# Shaping a minibinder against a Bacteroidota hemin receptor

The target was a hemin receptor from Bacteroidota, or possibly one domain of it.

Target sequence: MNAQQIRLVQETWSRTLSLDNDPGEIFYSELFTLAPELRQLFVHDMREQSRKFTSMITFLAFKLDRLEEVMQDAADLGKRHKAYKVPEVSYDSVYQALINTLHKVLGDEWNAETESDWHEIYLQLSQAMQSVEA

Starting binder sequence: KPDFKDRYEKLLRLFERARRTGDPEDVQEFPDEMFDLADDLIEYYRSNSDSDDEEDEFGFRLLIKVIFLYFAFFFAFQ

Predicted complex (target, then binder):
Amino acid sequence: MNAQQIRLVQETWSRTLSLDNDPGEIFYSELFTLAPELRQLFVHDMREQSRKFTSMITFLAFKLDRLEEVMQDAADLGKRHKAYKVPEVSYDSVYQALINTLHKVLGDEWNAETESDWHEIYLQLSQAMQSVEA
Amino acid sequence: KPDFKDRYEKLLRLFERARRTGDPEDVQEFPDEMFDLADDLIEYYRSNSDSDDEEDEFGFRLLIKVIFLYFAFFFAFQ
Repeated sequence: MNAQQIRLVQETWSRTLSLDNDPGEIFYSELFTLAPELRQLFVHDMREQSRKFTSMITFLAFKLDRLEEVMQDAADLGKRHKAYKVPEVSYDSVYQALINTLHKVLGDEWNAETESDWHEIYLQLSQAMQSVEA
Repeated sequence: KPDFKDRYEKLLRLFERARRTGDPEDVQEFPDEMFDLADDLIEYYRSNSDSDDEEDEFGFRLLIKVIFLYFAFFFAFQ
């Protein structure tokens, strides 16, 4: 990704954070709608876990300028855990929940350019994690 | 103060146990420990933003590993 694409992702995430709804709560609501079987894996304090998810995504979003270092660490993790089989992104419940969350929060500000940049970064991260030969 | 590296190694063991057994207690323990470690690392990173770049690099790299391990957990149970 280039610097302009990274700035767009950072700006849209900042916009998401400035609104009243915690995007982490929306994310888990969307995820459990798309993949109900996952609900039983995350049962304790979902309000707290949702805020922590938001904090994690916020950290990652604002460190995208160090993306190449991030990709190396993702690839190293993938080599250690060969059993990771990442579904195609368009059928990935995690990706779809994230996109649905952004779309719900951003409304008419969500557009094809924004979606494309978020898709590219998620695709790069997920492909690095399933890399077994790199 | 707990050693972040030791906590990450514990997190790896929890992940592997959750994958191996599938037991609800084992599976639920992973996200609890993962989020606690991530929060502590985020705070550590922010507190050291004006300090030695080596400590900043350590915190950054470990936190990224924790985040990716969390996403790997989703893929393992999807």

All structures and binding effects here were predicted from computer models, and none was measured.

## The binder's second and third helices

Round 1 changed the binder's phenylalanine 60 to serine, phenylalanine 68 to aspartate and tyrosine 70 to phenylalanine, all in helix 3. The result was a large predicted loss, with no reliable placement of the binder. Phe60 had rested against the target's Phe59, Lys63, Arg66 and Glu69, and Phe68 against its Val70, Ala74, Leu125 and Met129. Putting a charge on that nonpolar patch was a plausible cause, although no change was tested alone.

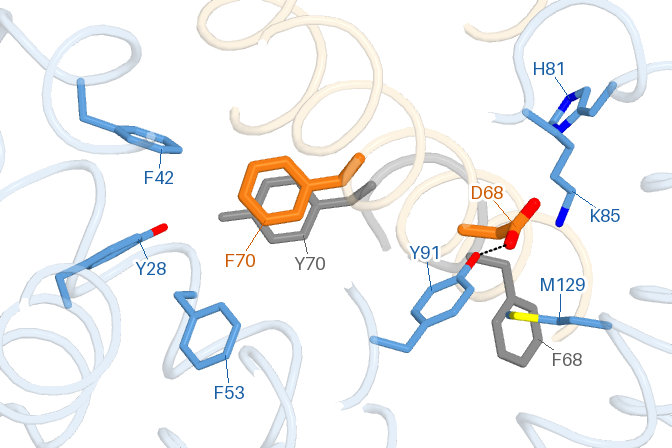
Phenylalanine 68 to aspartate and tyrosine 70 to phenylalanine with target Tyr28, Phe42 and Met129, showing old side chains in gray, new ones in orange and target residues in blue. In every panel, a dashed line is a polar contact in that particular model; a bond that most other predictions lack is treated as absent in the text.

In round 2, phenylalanine 15 to proline in helix 1 accompanied proline 31 to glycine and phenylalanine 35 to methionine in helix 2, and alanine 72 to valine in helix 3. Computed binding went down. Position 15 lost the target's His81, position 35 lost its Gln49, and Val72 only grazed the surface. Proline, which lacks a backbone amide hydrogen, may also have disturbed helix 1.

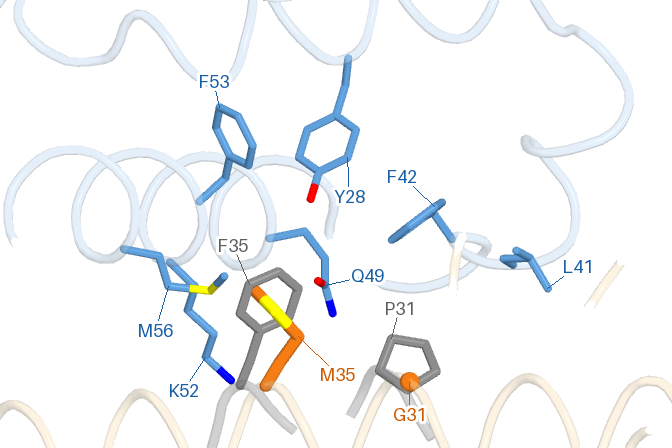
Phenylalanine 35 to methionine and proline 31 to glycine, with target Leu41, Gln49, Lys52 and Met56.

Round 3 tried valine 27 to alanine in helix 2 and phenylalanine 75 to isoleucine in helix 3. Predicted binding held about level. The smaller Ala27 scarcely reached the target's Leu41, while Ile75 kept target Val86 and traded Met129 for Asp92. The starting design remained the incumbent.

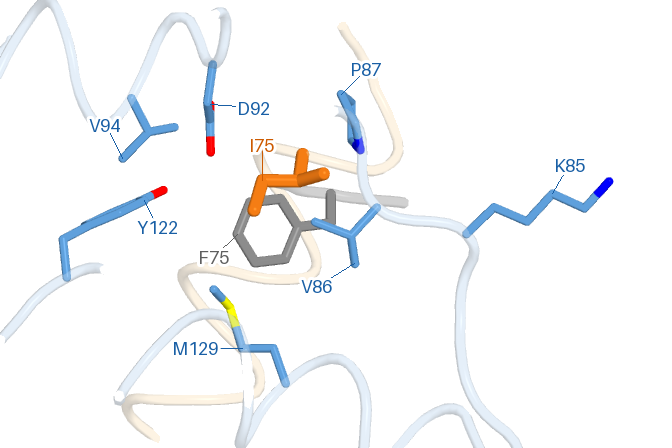
Phenylalanine 75 to isoleucine, with target Val86, Asp92 and Met129.

Round 4 paired aspartate 36 to glutamate in helix 2 with phenylalanine 74 to leucine in helix 3. A predicted gain made this the incumbent. Neither acid at position 36 held a steady contact. Leu74 gave up the target's Leu31 but kept its Phe42 and Val94, and the binder's Ile67 gained target Leu60. The smaller hydrophobic side chain may have let the helix settle more comfortably.

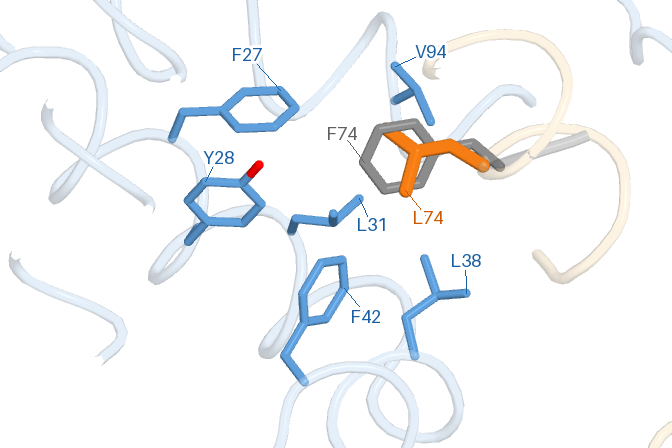
Phenylalanine 74 to leucine, with target Leu31, Phe42 and Val94.

## The aromatic face of helix 3

Round 5 made four changes in helix 3: phenylalanine 60 to leucine, arginine 61 to asparagine, leucine 63 to lysine and phenylalanine 68 to lysine. Computed binding fell sharply. Leu60 no longer reached the target's Lys63, and Asn61 lost the salt bridge to target Asp73. Lys68 touched only target Ala128, leaving Val70, Ala74 and Leu125. The new charges probably suited these nonpolar surroundings poorly.

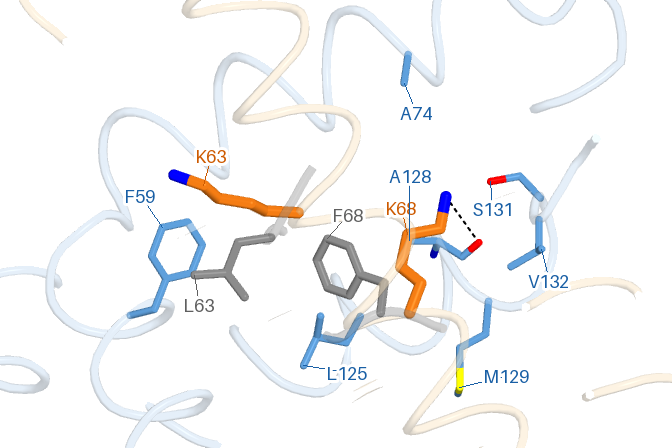
Phenylalanine 68 to lysine and leucine 63 to lysine, with target Phe59, Leu125 and Ala128.

Proline 31 to aspartate, phenylalanine 68 to aspartate and tyrosine 70 to serine made up round 6. They were expected to hurt greatly, and the model found no dependable binding arrangement. In the incumbent, Pro31 lay against the target's Phe42, while Tyr70 contacted its Phe42, Phe53 and Met56 and hydrogen-bonded to its Tyr28. All three changes put polar groups where hydrophobic surfaces had met, which likely made burial costly.

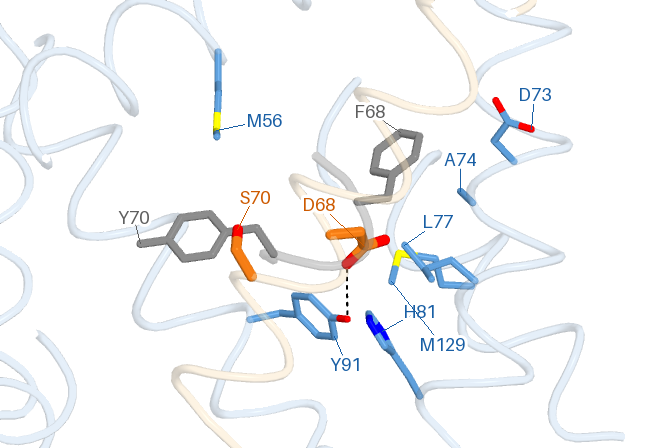
Phenylalanine 68 to aspartate and tyrosine 70 to serine, with target Met56, Ala74 and Met129.

Round 7 combined phenylalanine 35 to leucine and alanine 38 to isoleucine in helix 2 with phenylalanine 68 to leucine and tyrosine 70 to isoleucine. The predicted loss was large. Ile38 added the target's Lys52, but Leu68 lost target Leu125, and Ile70 retained only target Met56. Hydrophobicity alone seemed insufficient, perhaps because these shorter side chains could not fill the space of a ring.

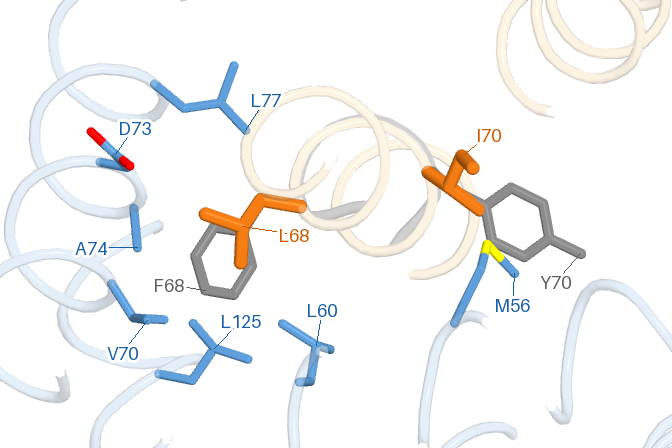
Phenylalanine 68 to leucine and tyrosine 70 to isoleucine, with target Met56, Ala74 and Leu125.

## The rim and the neighboring core

Round 8 introduced leucine 12 to methionine in helix 1, aspartate 32 to tyrosine and aspartate 39 to glutamate in helix 2, and leucine 63 to threonine in helix 3. Computed binding went up, and all four were carried forward. Met12 reached the target's His81 as well as Arg80, and Tyr32 lay against target His44 in place of a hydrogen bond. The longer Glu39 formed a salt bridge with target Lys52, while Thr63 still touched target Phe59. The benefit could not be assigned to one change.

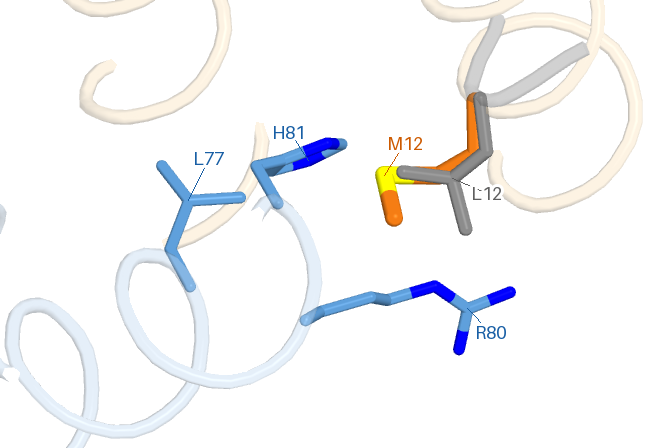
Leucine 12 to methionine, with target Leu77, Arg80 and His81.

Round 9 tested proline 31 to valine and tyrosine 70 to phenylalanine. The prediction hardly moved, and the incumbent stayed. Val31 still met the target's Phe42. Phe70 lost the hydrogen bond to target Tyr28 but preserved all the ring's packing, suggesting that the ring mattered more than the hydroxyl.

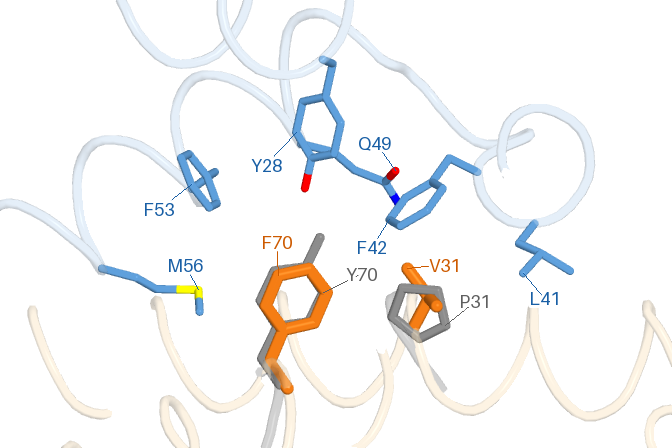
Tyrosine 70 to phenylalanine and proline 31 to valine, with target Tyr28, Phe42, Phe53 and Met56.

At the binder's C-terminus, round 10 changed phenylalanine 77 to asparagine and glutamine 78 to serine. There was no clear predicted effect, so neither was kept. Asn77 stayed against the target's Leu41, while Ser78 exchanged hydrogen bonds to the backbone of target Ser93 and Val94 for contact with Leu38. This end appeared tolerant of smaller polar residues.

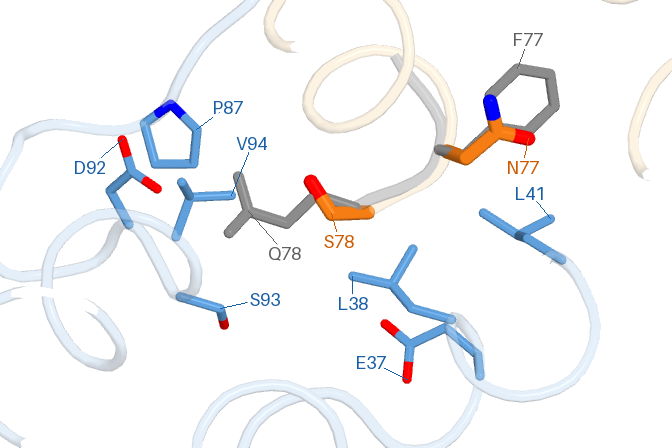
Glutamine 78 to serine and phenylalanine 77 to asparagine, with target Leu38, Leu41, Ser93 and Val94.

Round 11 returned glutamate 39 to aspartate and changed phenylalanine 60 to tryptophan. Computed binding was essentially unchanged, and the incumbent stood. Asp39 lost the salt bridge to the target's Lys52, which hinted that this pairing was dispensable. Trp60 covered the same target residues as phenylalanine, including Phe59, Lys63 and Arg66, so a larger ring apparently fitted too.

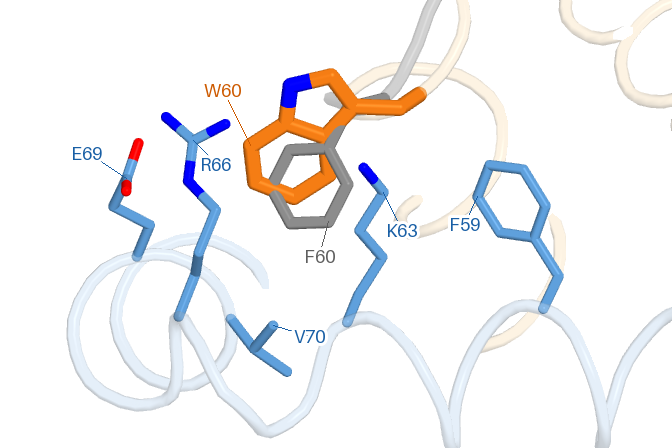
Phenylalanine 60 to tryptophan, with target Phe59, Lys63, Arg66 and Glu69.

Round 12 brought together phenylalanine 35 to serine, tyrosine 70 to phenylalanine and alanine 72 to lysine. The set was expected to help and became the incumbent. Ser35 gave up the target's Phe53 and Met56 but hydrogen-bonded to its Gln49. Lys72 reached much farther than alanine, lying against target Tyr84 and Met129 and hydrogen-bonding to the Met129 backbone. Phe70 kept target Phe42 and Met56. Since that change had looked neutral in round 9, the new polar contacts offered the likelier explanation.

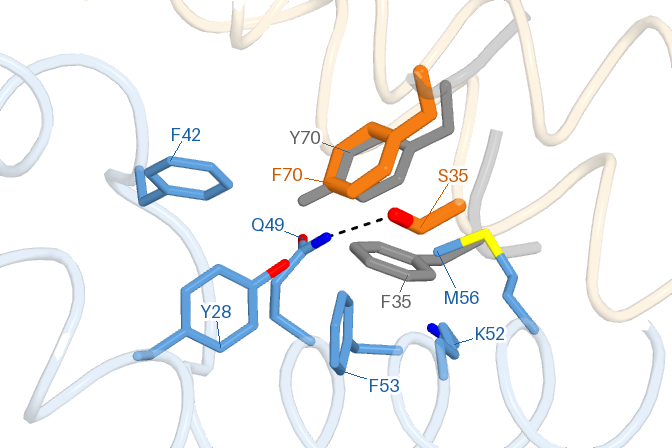
Tyrosine 70 to phenylalanine and phenylalanine 35 to serine, with target Phe42, Gln49, Lys52 and Met56.

## The ends of helix 3 and their neighbors

In round 13, helix 3 received phenylalanine 60 to histidine, phenylalanine 73 to leucine, leucine 74 to asparagine and alanine 76 to serine. Predicted binding dropped steeply, and the binder shifted on the target. His60 merely brushed the target's Phe59 and Lys63, Asn74 left target Phe42 and Val94, and neither Leu73 nor Ser76 held a steady contact. Hydrophobic anchoring had probably weakened at both ends of the helix.

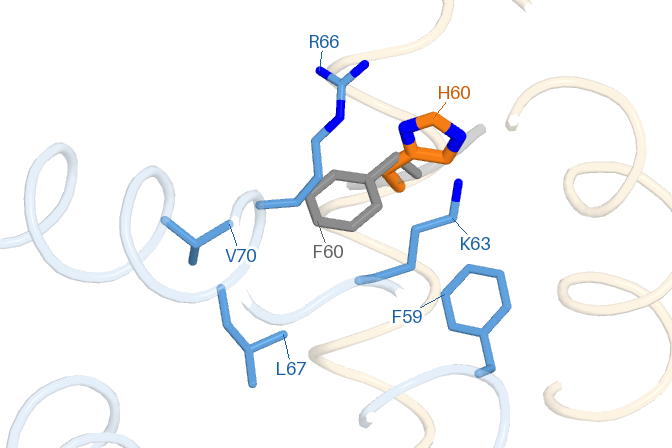
Phenylalanine 60 to histidine, with target Phe59, Lys63, Arg66 and Leu67.

Round 14 changed glutamine 28 to phenylalanine and proline 31 to leucine in helix 2, with aspartate 56 to tryptophan and phenylalanine 75 to tyrosine in helix 3. The outcome was a predicted loss. Leu31 kept the target's Phe42, but Phe28 could not hydrogen-bond to the target's Gln40 backbone, and Trp56 lost the salt bridge to target Arg66. Tyr75 gained a hydrogen bond to target Tyr122 while shedding most of its packing. The added bulk apparently did not repay what was lost.

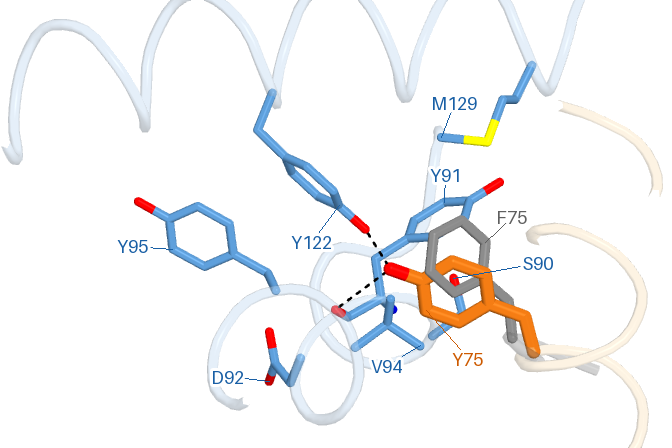
Phenylalanine 75 to tyrosine, with target Val94, Tyr122 and Met129.

Round 15 comprised glutamate 39 to glutamine, phenylalanine 68 to threonine, leucine 74 to methionine and phenylalanine 77 to tyrosine. Computed binding declined. Gln39 traded salt bridges with the target's Arg51 and Lys52 for a hydrogen bond to its Ser55. The other three positions kept their partners, so the contacts explained little, although the small Thr68 may have covered target Leu125 and Met129 less fully.

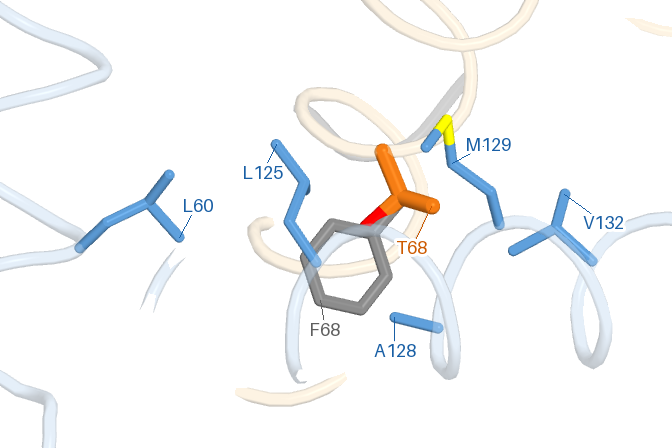
Phenylalanine 68 to threonine, with target Leu125, Ala128, Met129 and Val132.

Round 16 joined glutamate 29 to glutamine in helix 2 with arginine 61 to valine, phenylalanine 70 to valine and phenylalanine 77 to proline. A large predicted loss followed, and the binder's position became uncertain. The changes removed the side chain that paired with the target's Asp73 and the ring that lay against its Phe42 and Met56. Proline may also have distorted the end of helix 3.

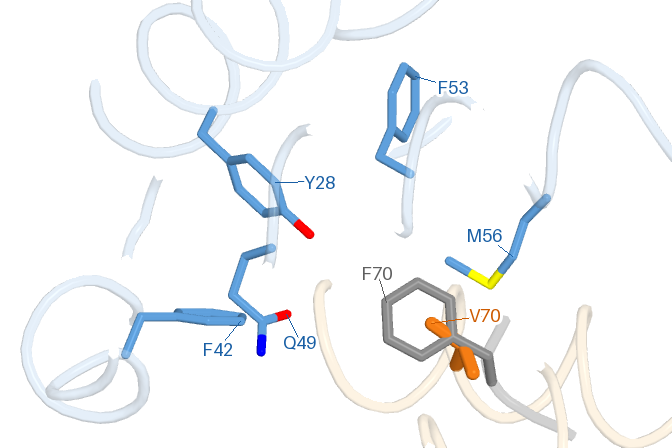
Phenylalanine 70 to valine, with target Phe42, Phe53 and Met56.

Round 17 made methionine 34 to serine and arginine 46 to phenylalanine in helix 2, and valine 66 to threonine and phenylalanine 77 to methionine in helix 3. Computed binding rose, giving a new incumbent. Positions 34 and 66 had no steady contact before or after, and Met77 kept the target's Leu41. Unlike arginine, Phe46 settled against target Phe59 and Lys63, which the binder's Tyr45 also regained. This aromatic cluster plausibly contributed, though it was not tested separately.

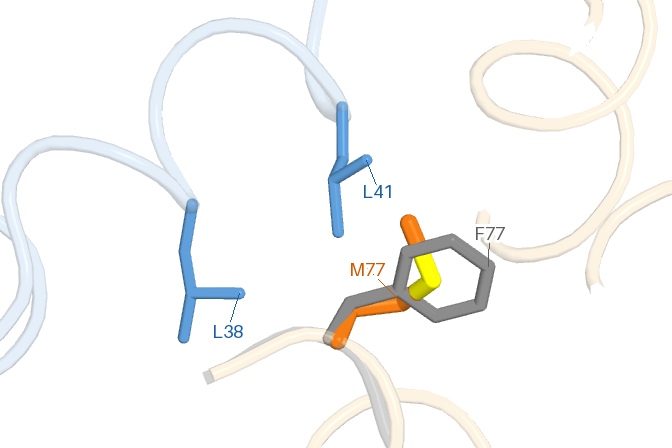
Phenylalanine 77 to methionine, with target Leu38 and Leu41.

## The interface as a whole

The round 17 design was the best overall, carrying the changes from rounds 4, 8, 12 and 17. Its predicted binding was far better than that of the starting design, and its interface was modelled with confidence.

Final binder sequence: KPDFKDRYEKLMRLFERARRTGDPEDVQEFPYESSELAEDLIEYYFSNSDSDDEEDEFGFRLTIKTIFLFFKFLFAMQ

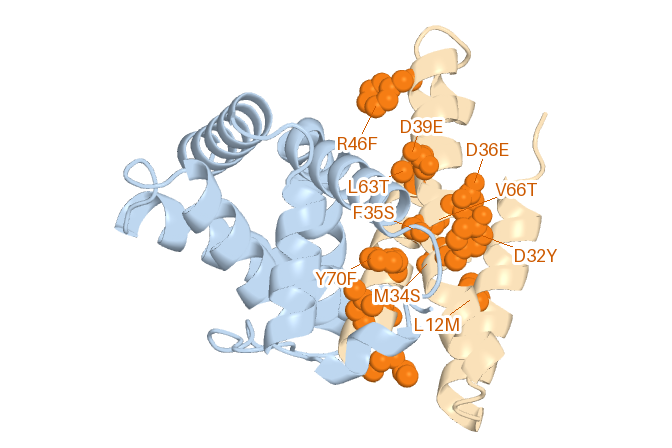
The final complex, with the target in pale blue, the binder in pale orange and side chains that differ from the start as orange spheres.

The predictions favored a hydrophobic face on helix 3. Its main features were phenylalanine or tryptophan at position 60 against the target's Phe59, phenylalanine at 68 against target Leu125 and Met129, and phenylalanine or tyrosine at 70 against target Phe42 and Met56. Leucine at 74 suited target Phe42 and Val94, while the binder's Ile67 and Phe71, never varied, completed the core. On helix 2, rings at 45 and 46 extended the coverage of target Phe59 and Lys63.

Around that core, the favored designs had polar side chains with partners in reach: Gln28 for the target's Gln40 backbone, Ser35 for its Gln49, acidic residues near its Lys52 and Arg66, and Lys72 for the backbone around its Met129 and Val132. Position 77 accepted several kinds of side chain.

The predictions argued against charges at 68, smaller replacements for the rings at 60, 68 and 70, a polar residue at 74, and new prolines in the helices. Because changes always came in groups, these preferences remained inferences about the individual positions.